The target is a fungal-type protein kinase domain-containing protein from Physalacriaceae, possibly just one domain of it.

Target sequence: MISRQKNDVYAALTKNEIPGTYHWILYFVLTPKSGWKMHATNDGDARTWRYERKTWNGPDSLLTVTFTKIGHVDNDFDVEMLEEYVKDIPMSLPEVDIEKERRFTCRVWFKEAIRCLHHAELFVNCPDVDALEREGSSRGLQRWSSDSLGA

Starting binder: MPDENYPPKEAVRRVLEKIIEKHPDLKDFSKPENLEKLMELFYKRFDPKGDNGDGADLILEVIDEMQ

Structure prediction before any mutation:
Amino acid sequence: MISRQKNDVYAALTKNEIPGTYHWILYFVLTPKSGWKMHATNDGDARTWRYERKTWNGPDSLLTVTFTKIGHVDNDFDVEMLEEYVKDIPMSLPEVDIEKERRFTCRVWFKEAIRCLHHAELFVNCPDVDALEREGSSRGLQRWSSDSLGA
Amino acid sequence: MPDENYPPKEAVRRVLEKIIEKHPDLKDFSKPENLEKLMELFYKRFDPKGDNGDGADLILEVIDEMQ
């Protein structure tokens, strides 16, 4: 089994500056070591969320705690076609999340992105986001290592 | 895990200073007495086993409560 293939889609959690806080990333694979991250970010201003897509060596990042394959898109599909489904997600709390989430965050964006991709039939299995979070704080390296080895 | 402890004050201070860079009206929250109250409320809200967001969100929630 090969670890990462071009056009694989991953859920990535990375460490934030404050220990015990995490950032949620939708990752589109280009090479075994690089790809595109797509996320909602407030890095320029904590009160202002924006969509960002940029290249990222996610597998080699020391900040990555969880790296879980969630899907794969056809080889003719590129990141620009994928991002059309997620780039315009409002930076506000979706109605479906009102009882579960206190406010819009990168996690809320990620959950909506997964719902958008699932509705578009892009074959993203809806991961248990709570399970990913629980494992990210304590077991992200194990899941990462297993997935990277192709086991 | 032994590291389910709470984040150090210095990490929170650094993120607060980045927030103040863009929102100078909040600079009083970095004064020692305000920072101590902020840290108390931050730790009360912090869940070492849950999603605390990207940290800046939690700081802003605490600031809103203090105002």
């Amino acid at each position: 089994m090969i670890s990462r293939q071009k056009n694989d889609v991953y859920a990535a959690l990375t460490k934030n500056e404050i220990p015990g806080t995490y950032h949620w990333i939708l990752y589109f694979v280009l090479t075994p070591k690089s790809g595109w991250k797509m996320h909602a970010t407030n890095d320029g201003d904590a009160r202002t969320w924006r969509y960002e897509r940029k290249t990222w060596n996610g597998p080699d990042s020391l900040l990555t705690v969880t790296f879980t394959k969630i899907g794969h898109v056809d080889n003719d599909f590129d990141v620009e076609m994928l991002e059309e489904y997620v780039k315009d997600i409002p930076m506000s709390l979706p109605e479906v999340d009102i009882e579960k989430e206190r406010r819009f965050t990168c996690r809320v964006w990620f959950k909506e992105a997964i719902r958008c991709l699932h509705h578009a039939e892009l074959f993203v299995n809806c991961p248990d986001v709570d399970a990913l979070e629980r494992e990210g704080s304590s077991r992200g390296l194990q899941r990462w290592s297993s997935d990277s080895l192709g086991a | 895990m032994p590291d389910e402890n709470y984040p150090p004050k210095e990490a929170v201070r650094r993120v607060l200073e980045k927030i103040i860079e863009k929102h100078p009206d909040l600079k009083d929250f970095s004064k020692p007495e305000n920072l101590e109250k902020l840290m108390e409320l931050f730790y009360k809200r912090f869940d070492p086993k849950g999603d605390n967001g990207d940290g800046a969100d939690l700081i802003l929630e605490v600031i809103d409560e203090m105002q």

Every structure and effect on binding here comes from computation, with no experiment behind it.

Asparagine in place of the binder's His23 appears highly detrimental to predicted binding. In the parent, our best design so far, this loop histidine hydrogen-bonds to target Asp45 and rests against it and Arg47. The variant cannot be placed reliably on the target. Perhaps the smaller amide cannot supply both the bond and the ring's packing.

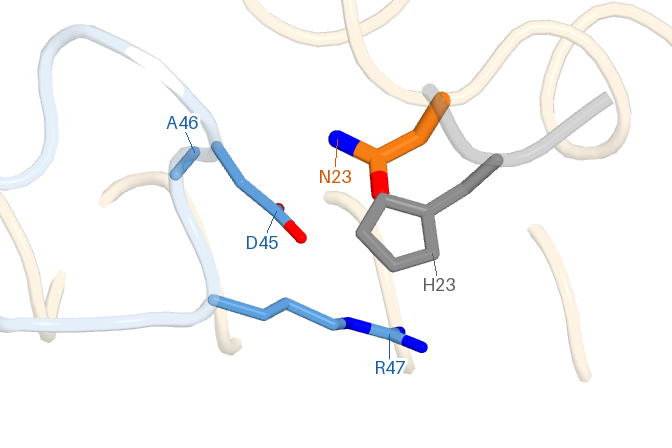
Asparagine in place of His23, overlaid on the parent's pose by target Asp45 and Arg47, with the old side chain gray, the new orange and target residues blue. Only one of the repeated predictions is pictured each time, with dashes for its possible hydrogen bonds; the description keeps to bonds found in a majority of the models.

Computed for valine in place of Ile19 with asparagine in place of Lys22: much weaker binding. In the parent, these first-helix residues lie against target Ala46 and Asp45, respectively. The variant has no trustworthy pose. Both side chains shorten and may fall short of that target loop, though we cannot apportion the blame.

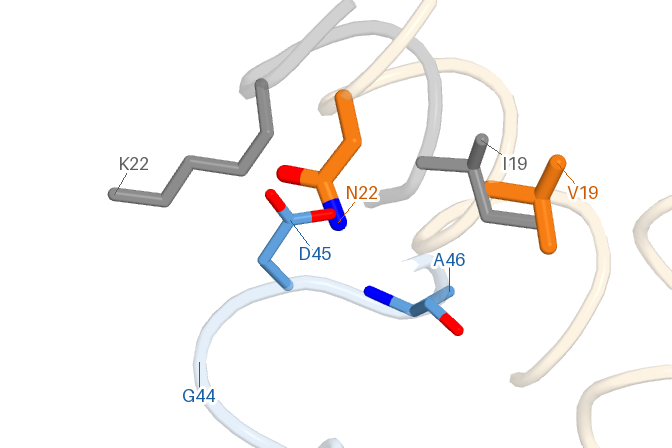
Valine in place of Ile19 and asparagine in place of Lys22, overlaid on the parent's pose by target Asp45 and Ala46.

If we put aspartate in place of Glu61, in the fourth helix, binding is predicted to be better. The shorter acid keeps glutamate's salt bridges to target Arg102 and Arg103, while the binder's Asp64 gains one to Arg103. Plausibly, it lets that arginine settle between two carboxylates. This variant becomes the parent.

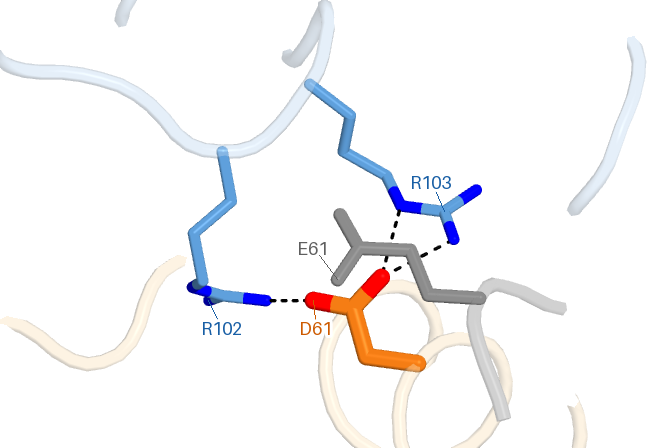
Aspartate in place of Glu61, with target Arg102 and Arg103.

The modelled interface after glutamate in place of Pro32 and serine in place of Asp57 is plausibly more stable. Position 32, in the third helix, makes no lasting target contact either way. In the fourth helix, Asp57 touches target Arg103 and Thr105, and serine keeps only Arg103. The backbone of binder Gly50 also gains a hydrogen bond to target Ser137. Neither edit can take the credit alone, and both pass into the new parent.

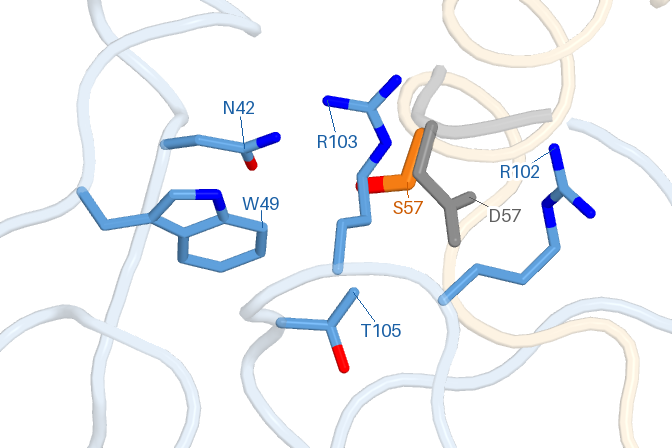
Serine in place of Asp57, with target Trp49, Arg103 and Thr105.

Computationally, the binder carrying serine in place of Pro7 binds less well than the parent. This loop proline sits against target Ile18 and Pro19, and serine holds neither. Binder Pro8 also leaves target Pro19, and binder Arg14 loses its salt bridge to target Glu17. The rigid, nonpolar ring probably both fits this patch and steadies its neighbors.

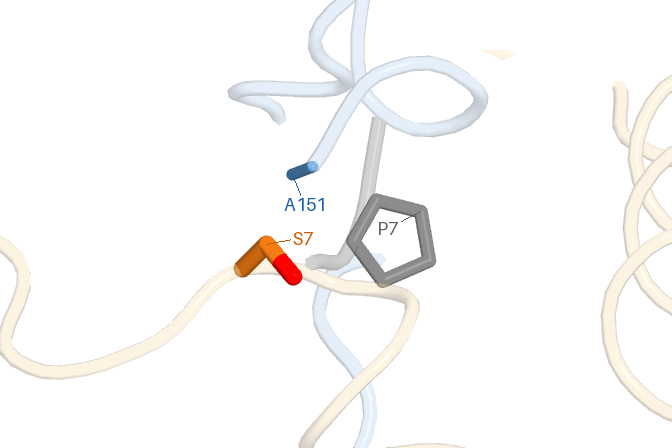
Serine in place of Pro7, with the parent overlaid on the new pose and target Ala151 drawn.

Now take histidine in place of Asn5 with methionine in place of Gly53, both in loops: predicted binding holds. Histidine gives up asparagine's contact with target Leu141. Methionine trades glycine's backbone hydrogen bond to target Tyr22 for packing against Arg103 and Thr105. Other contacts come and go, including a lost bond from binder Asp54 to target Asn42. Gains may offset losses, and we keep the parent.

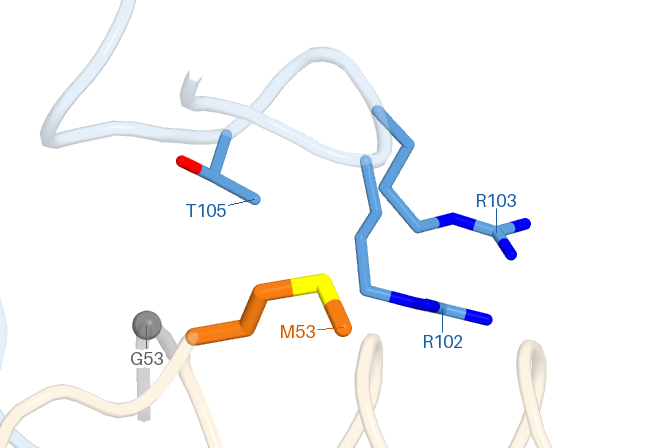
Methionine in place of Gly53, with target Arg103 and Thr105.

Leucine in place of Val15, together with glutamate in place of Asp54, appears detrimental to modelled binding. In the first helix, leucine covers target Glu17 and Ile18 as valine does. The loop glutamate keeps aspartate's hydrogen bond to target Asn42 and contact with Trp49, adding Thr105 and Cys106. But binder Pro8 and Arg14 lose their partners, so the extra bulk at either site may shift the fit.

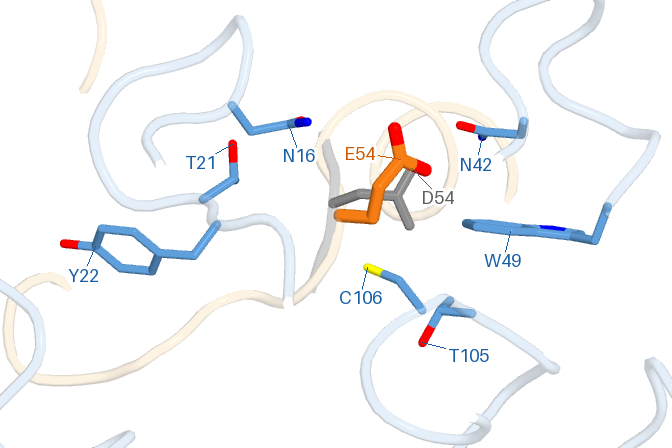
Glutamate in place of Asp54, with target Asn42, Trp49, Thr105 and Cys106.

Computed for threonine in place of Glu4: essentially unaltered binding. This loop glutamate only grazes target Trp144, and threonine finds no regular partner, so there seems little to lose. The parent stays.

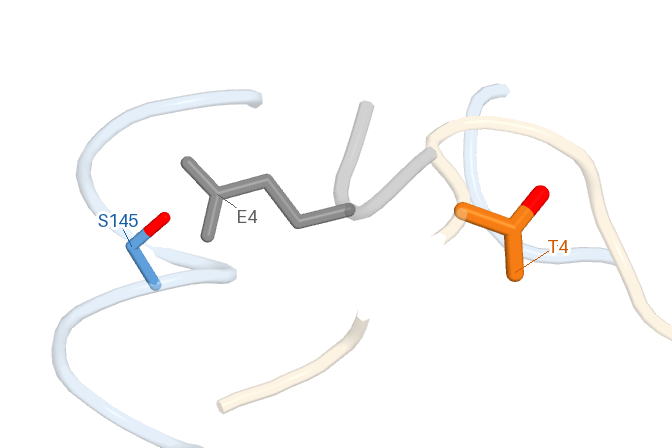
Threonine in place of Glu4, with target Ser145.

If we put phenylalanine in place of both Tyr6 and Ala56, binding is expected to be poorer. Loop position 6 goes from brushing target Trp144 to lying against Pro19, Gly20, Leu141 and Trp144. In the fourth helix, alanine skims target Asn42 and Ala46, while phenylalanine presses on Ala46. Binder Asp54 loses its bond to target Asn42. Crowding at 56 is one possible cause, but the edits are not separated.

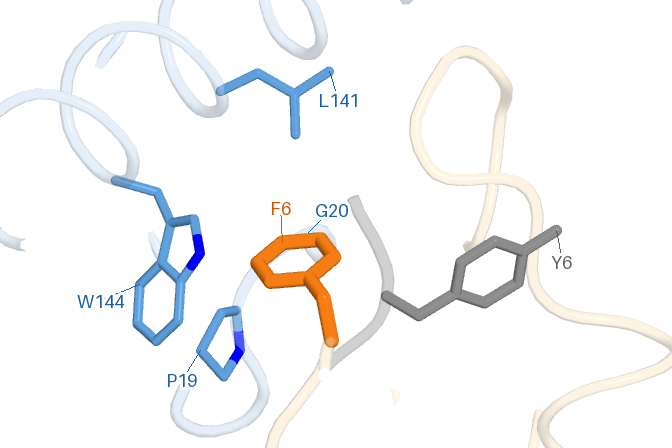
Phenylalanine in place of Tyr6, with target Pro19, Gly20, Leu141 and Trp144.

The modelled interface after aspartate in place of Lys49 is plausibly as stable as before. The loop lysine hardly reaches target Arg134, and aspartate forms no salt bridge with it. Binder Gly50 loses its bond to target Ser137, which suggests that bond is dispensable. We keep the parent.

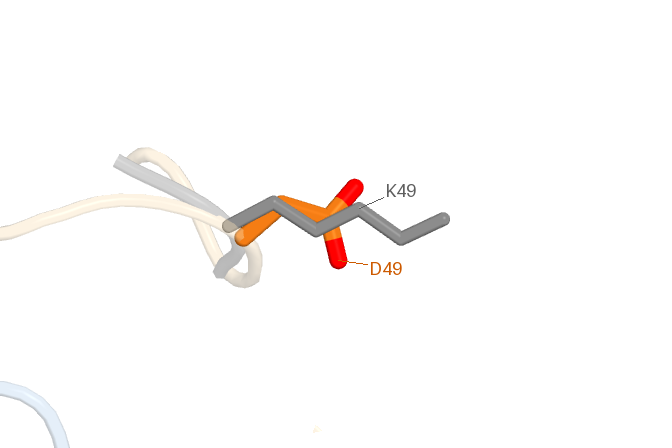
Aspartate in place of Lys49, with the parent overlaid on the new pose and no target residue near enough to draw.

Computationally, the binder carrying valine in place of Ala11 binds comparably to the parent. This first-helix position keeps target Ile18 and adds Glu17. Binder Asp25 and Leu26 engage target Arg47, while binder Lys22, Phe46 and Gly50 lose contacts. The larger side chain seems to redistribute the fit without improving it, and is not kept.

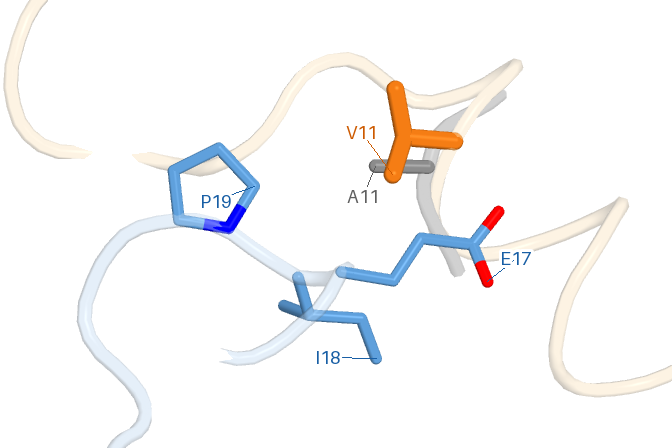
Valine in place of Ala11, with target Glu17, Ile18 and Pro19.

Consider leucine in place of Phe42 with methionine in place of Phe46: predicted binding worsens sharply. The parent's rings, in the third helix and the following loop, cover target Ile18 and Gly20, respectively. Leucine loses contact, methionine turns to target Trp144, and the whole binder shifts, bringing its Pro7, Ala11 and Val12 onto that tryptophan. One or both rings probably help set the binder's position.

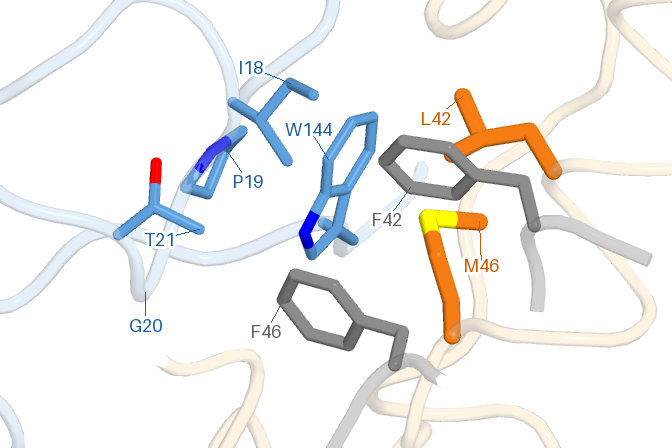
Leucine in place of Phe42 and methionine in place of Phe46, with target Ile18, Gly20 and Trp144.

Tryptophan in place of Asn5 appears inconsequential for predicted binding. It keeps the contact with target Leu141 and adds Pro19, which binder Pro8 then loses. Binder Gly55 and Ile59 pick up target Asn16 and Ile18. This loop position seems tolerant, but the large ring brings no net gain, so the parent stands.

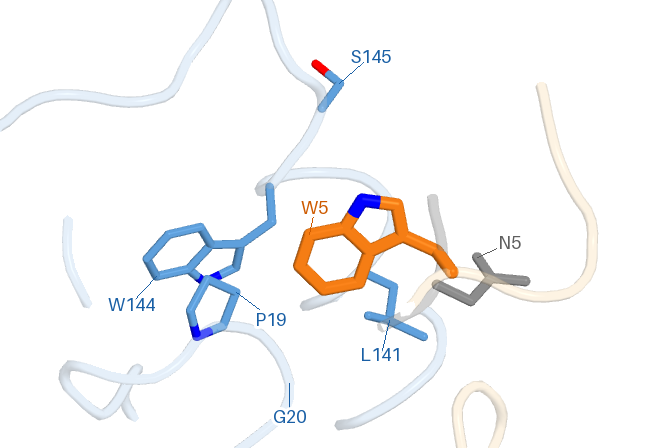
Tryptophan in place of Asn5, with target Pro19, Leu141 and Trp144.

Computed for glutamate in place of Leu26: far weaker binding. This second-helix leucine only just meets target Arg47, and an acid might seem a natural partner. Yet no dependable pose emerges. So slight a contact does not explain this; perhaps leucine supports the binder's own fold.

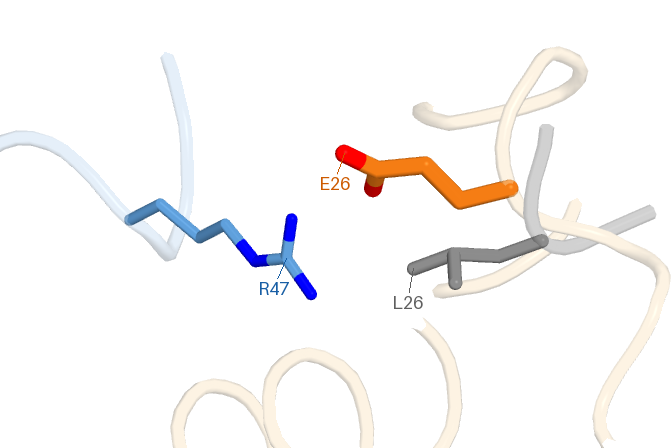
Glutamate in place of Leu26, overlaid on the parent's pose by target Arg47.

If we put phenylalanine in place of Pro7, binding is predicted to be poorer. Where proline nestles against target Ile18 and Pro19, phenylalanine merely brushes Pro19 and Trp144, and binder Asp51 slips off target Glu133. Taken with the serine variant, this suggests that proline's shape matters beyond its being nonpolar.

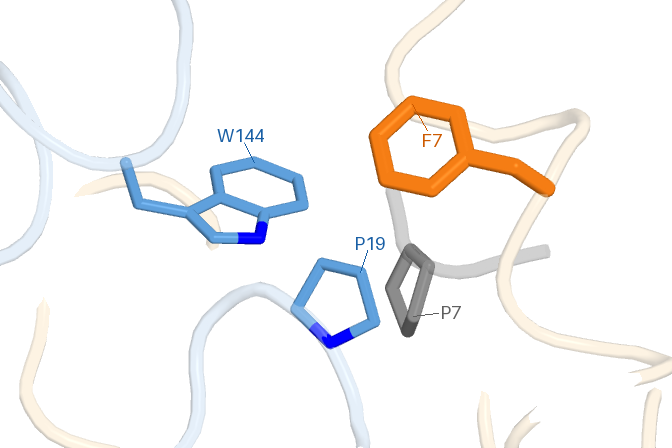
Phenylalanine in place of Pro7, with the parent overlaid on the new pose by target Pro19 and Trp144.

The modelled interface after serine in place of Glu4 and isoleucine in place of Ser57 is plausibly much less stable. Position 4 loses its faint touch on target Trp144. Isoleucine keeps target Arg103 and adds Trp49, while binder Ile59 gains target Ile18 and binder Ile19 leaves target Ala46. Since threonine is tolerated at 4, branched bulk at 57 is the likelier cause, though it is not tested alone.

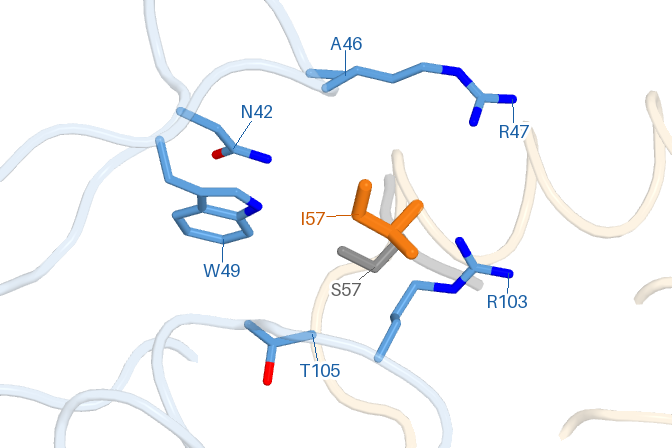
Isoleucine in place of Ser57, with target Trp49, Arg103 and Thr105.

Computationally, the binder carrying isoleucine in place of Gly50 binds far less well than the parent. The glycine's backbone bonds to target Ser137, and the variant has no reliable pose. Other variants lose that bond harmlessly, so the loop more likely needs glycine's flexibility or small size.

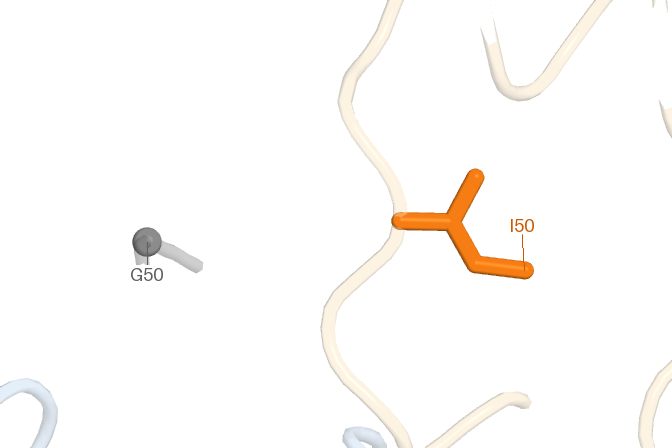
Isoleucine in place of Gly50, overlaid on the parent's pose, with no target residue near enough to draw.

Take serine in place of Phe46: predicted binding worsens greatly. The ring lies over target Gly20, and serine makes no lasting contact. Glycine leaves its backbone exposed, and a broad, flat side chain plausibly covers it best. That also fits the earlier variant containing methionine here.

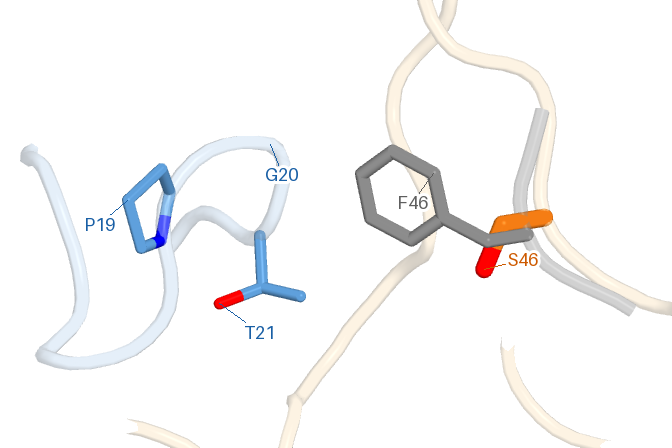
Serine in place of Phe46, with target Pro19, Gly20 and Thr21.

The best design therefore carries aspartate in place of Glu61, glutamate in place of Pro32 and serine in place of Asp57. Its interface is confidently modelled, and its predicted binding is far better than at the start.

Final binder: MPDENYPPKEAVRRVLEKIIEKHPDLKDFSKEENLEKLMELFYKRFDPKGDNGDGASLILDVIDEMQ

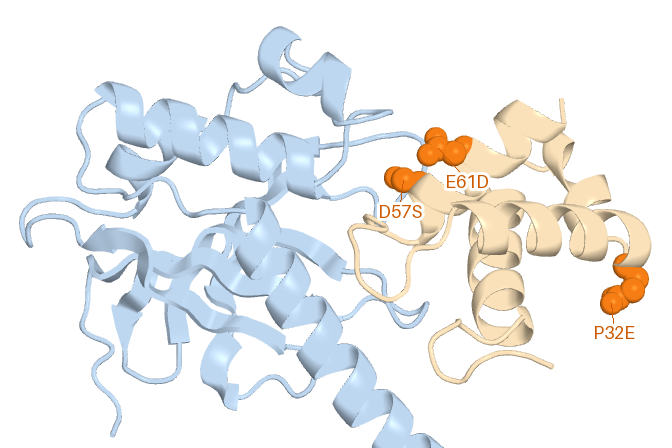
The whole final complex, with the target pale blue, the binder pale orange and the changed side chains as orange spheres.

So what does this target want? The predictions favor close-fitting nonpolar cover for its loop from Ile18 to Gly20: the binder's Pro7 and Phe46, probably Phe42, and modest side chains at 11 and 15. Against target Asp45 to Arg47, they favor binder His23, with Ile19 and Lys22 left at full length. Facing target Arg102 and Arg103, they favor a short acid at binder position 61, supported by Asp64, and probably a small polar residue at 57.

They also favor keeping the binder's Gly50 and Leu26, whose contacts understate their apparent importance. Binder positions 4, 5 and 49 look tolerant. Avoid stripping the aromatic rings, and be wary of bulk at 56 and 57, since extra contacts alone do not bring better predicted binding here.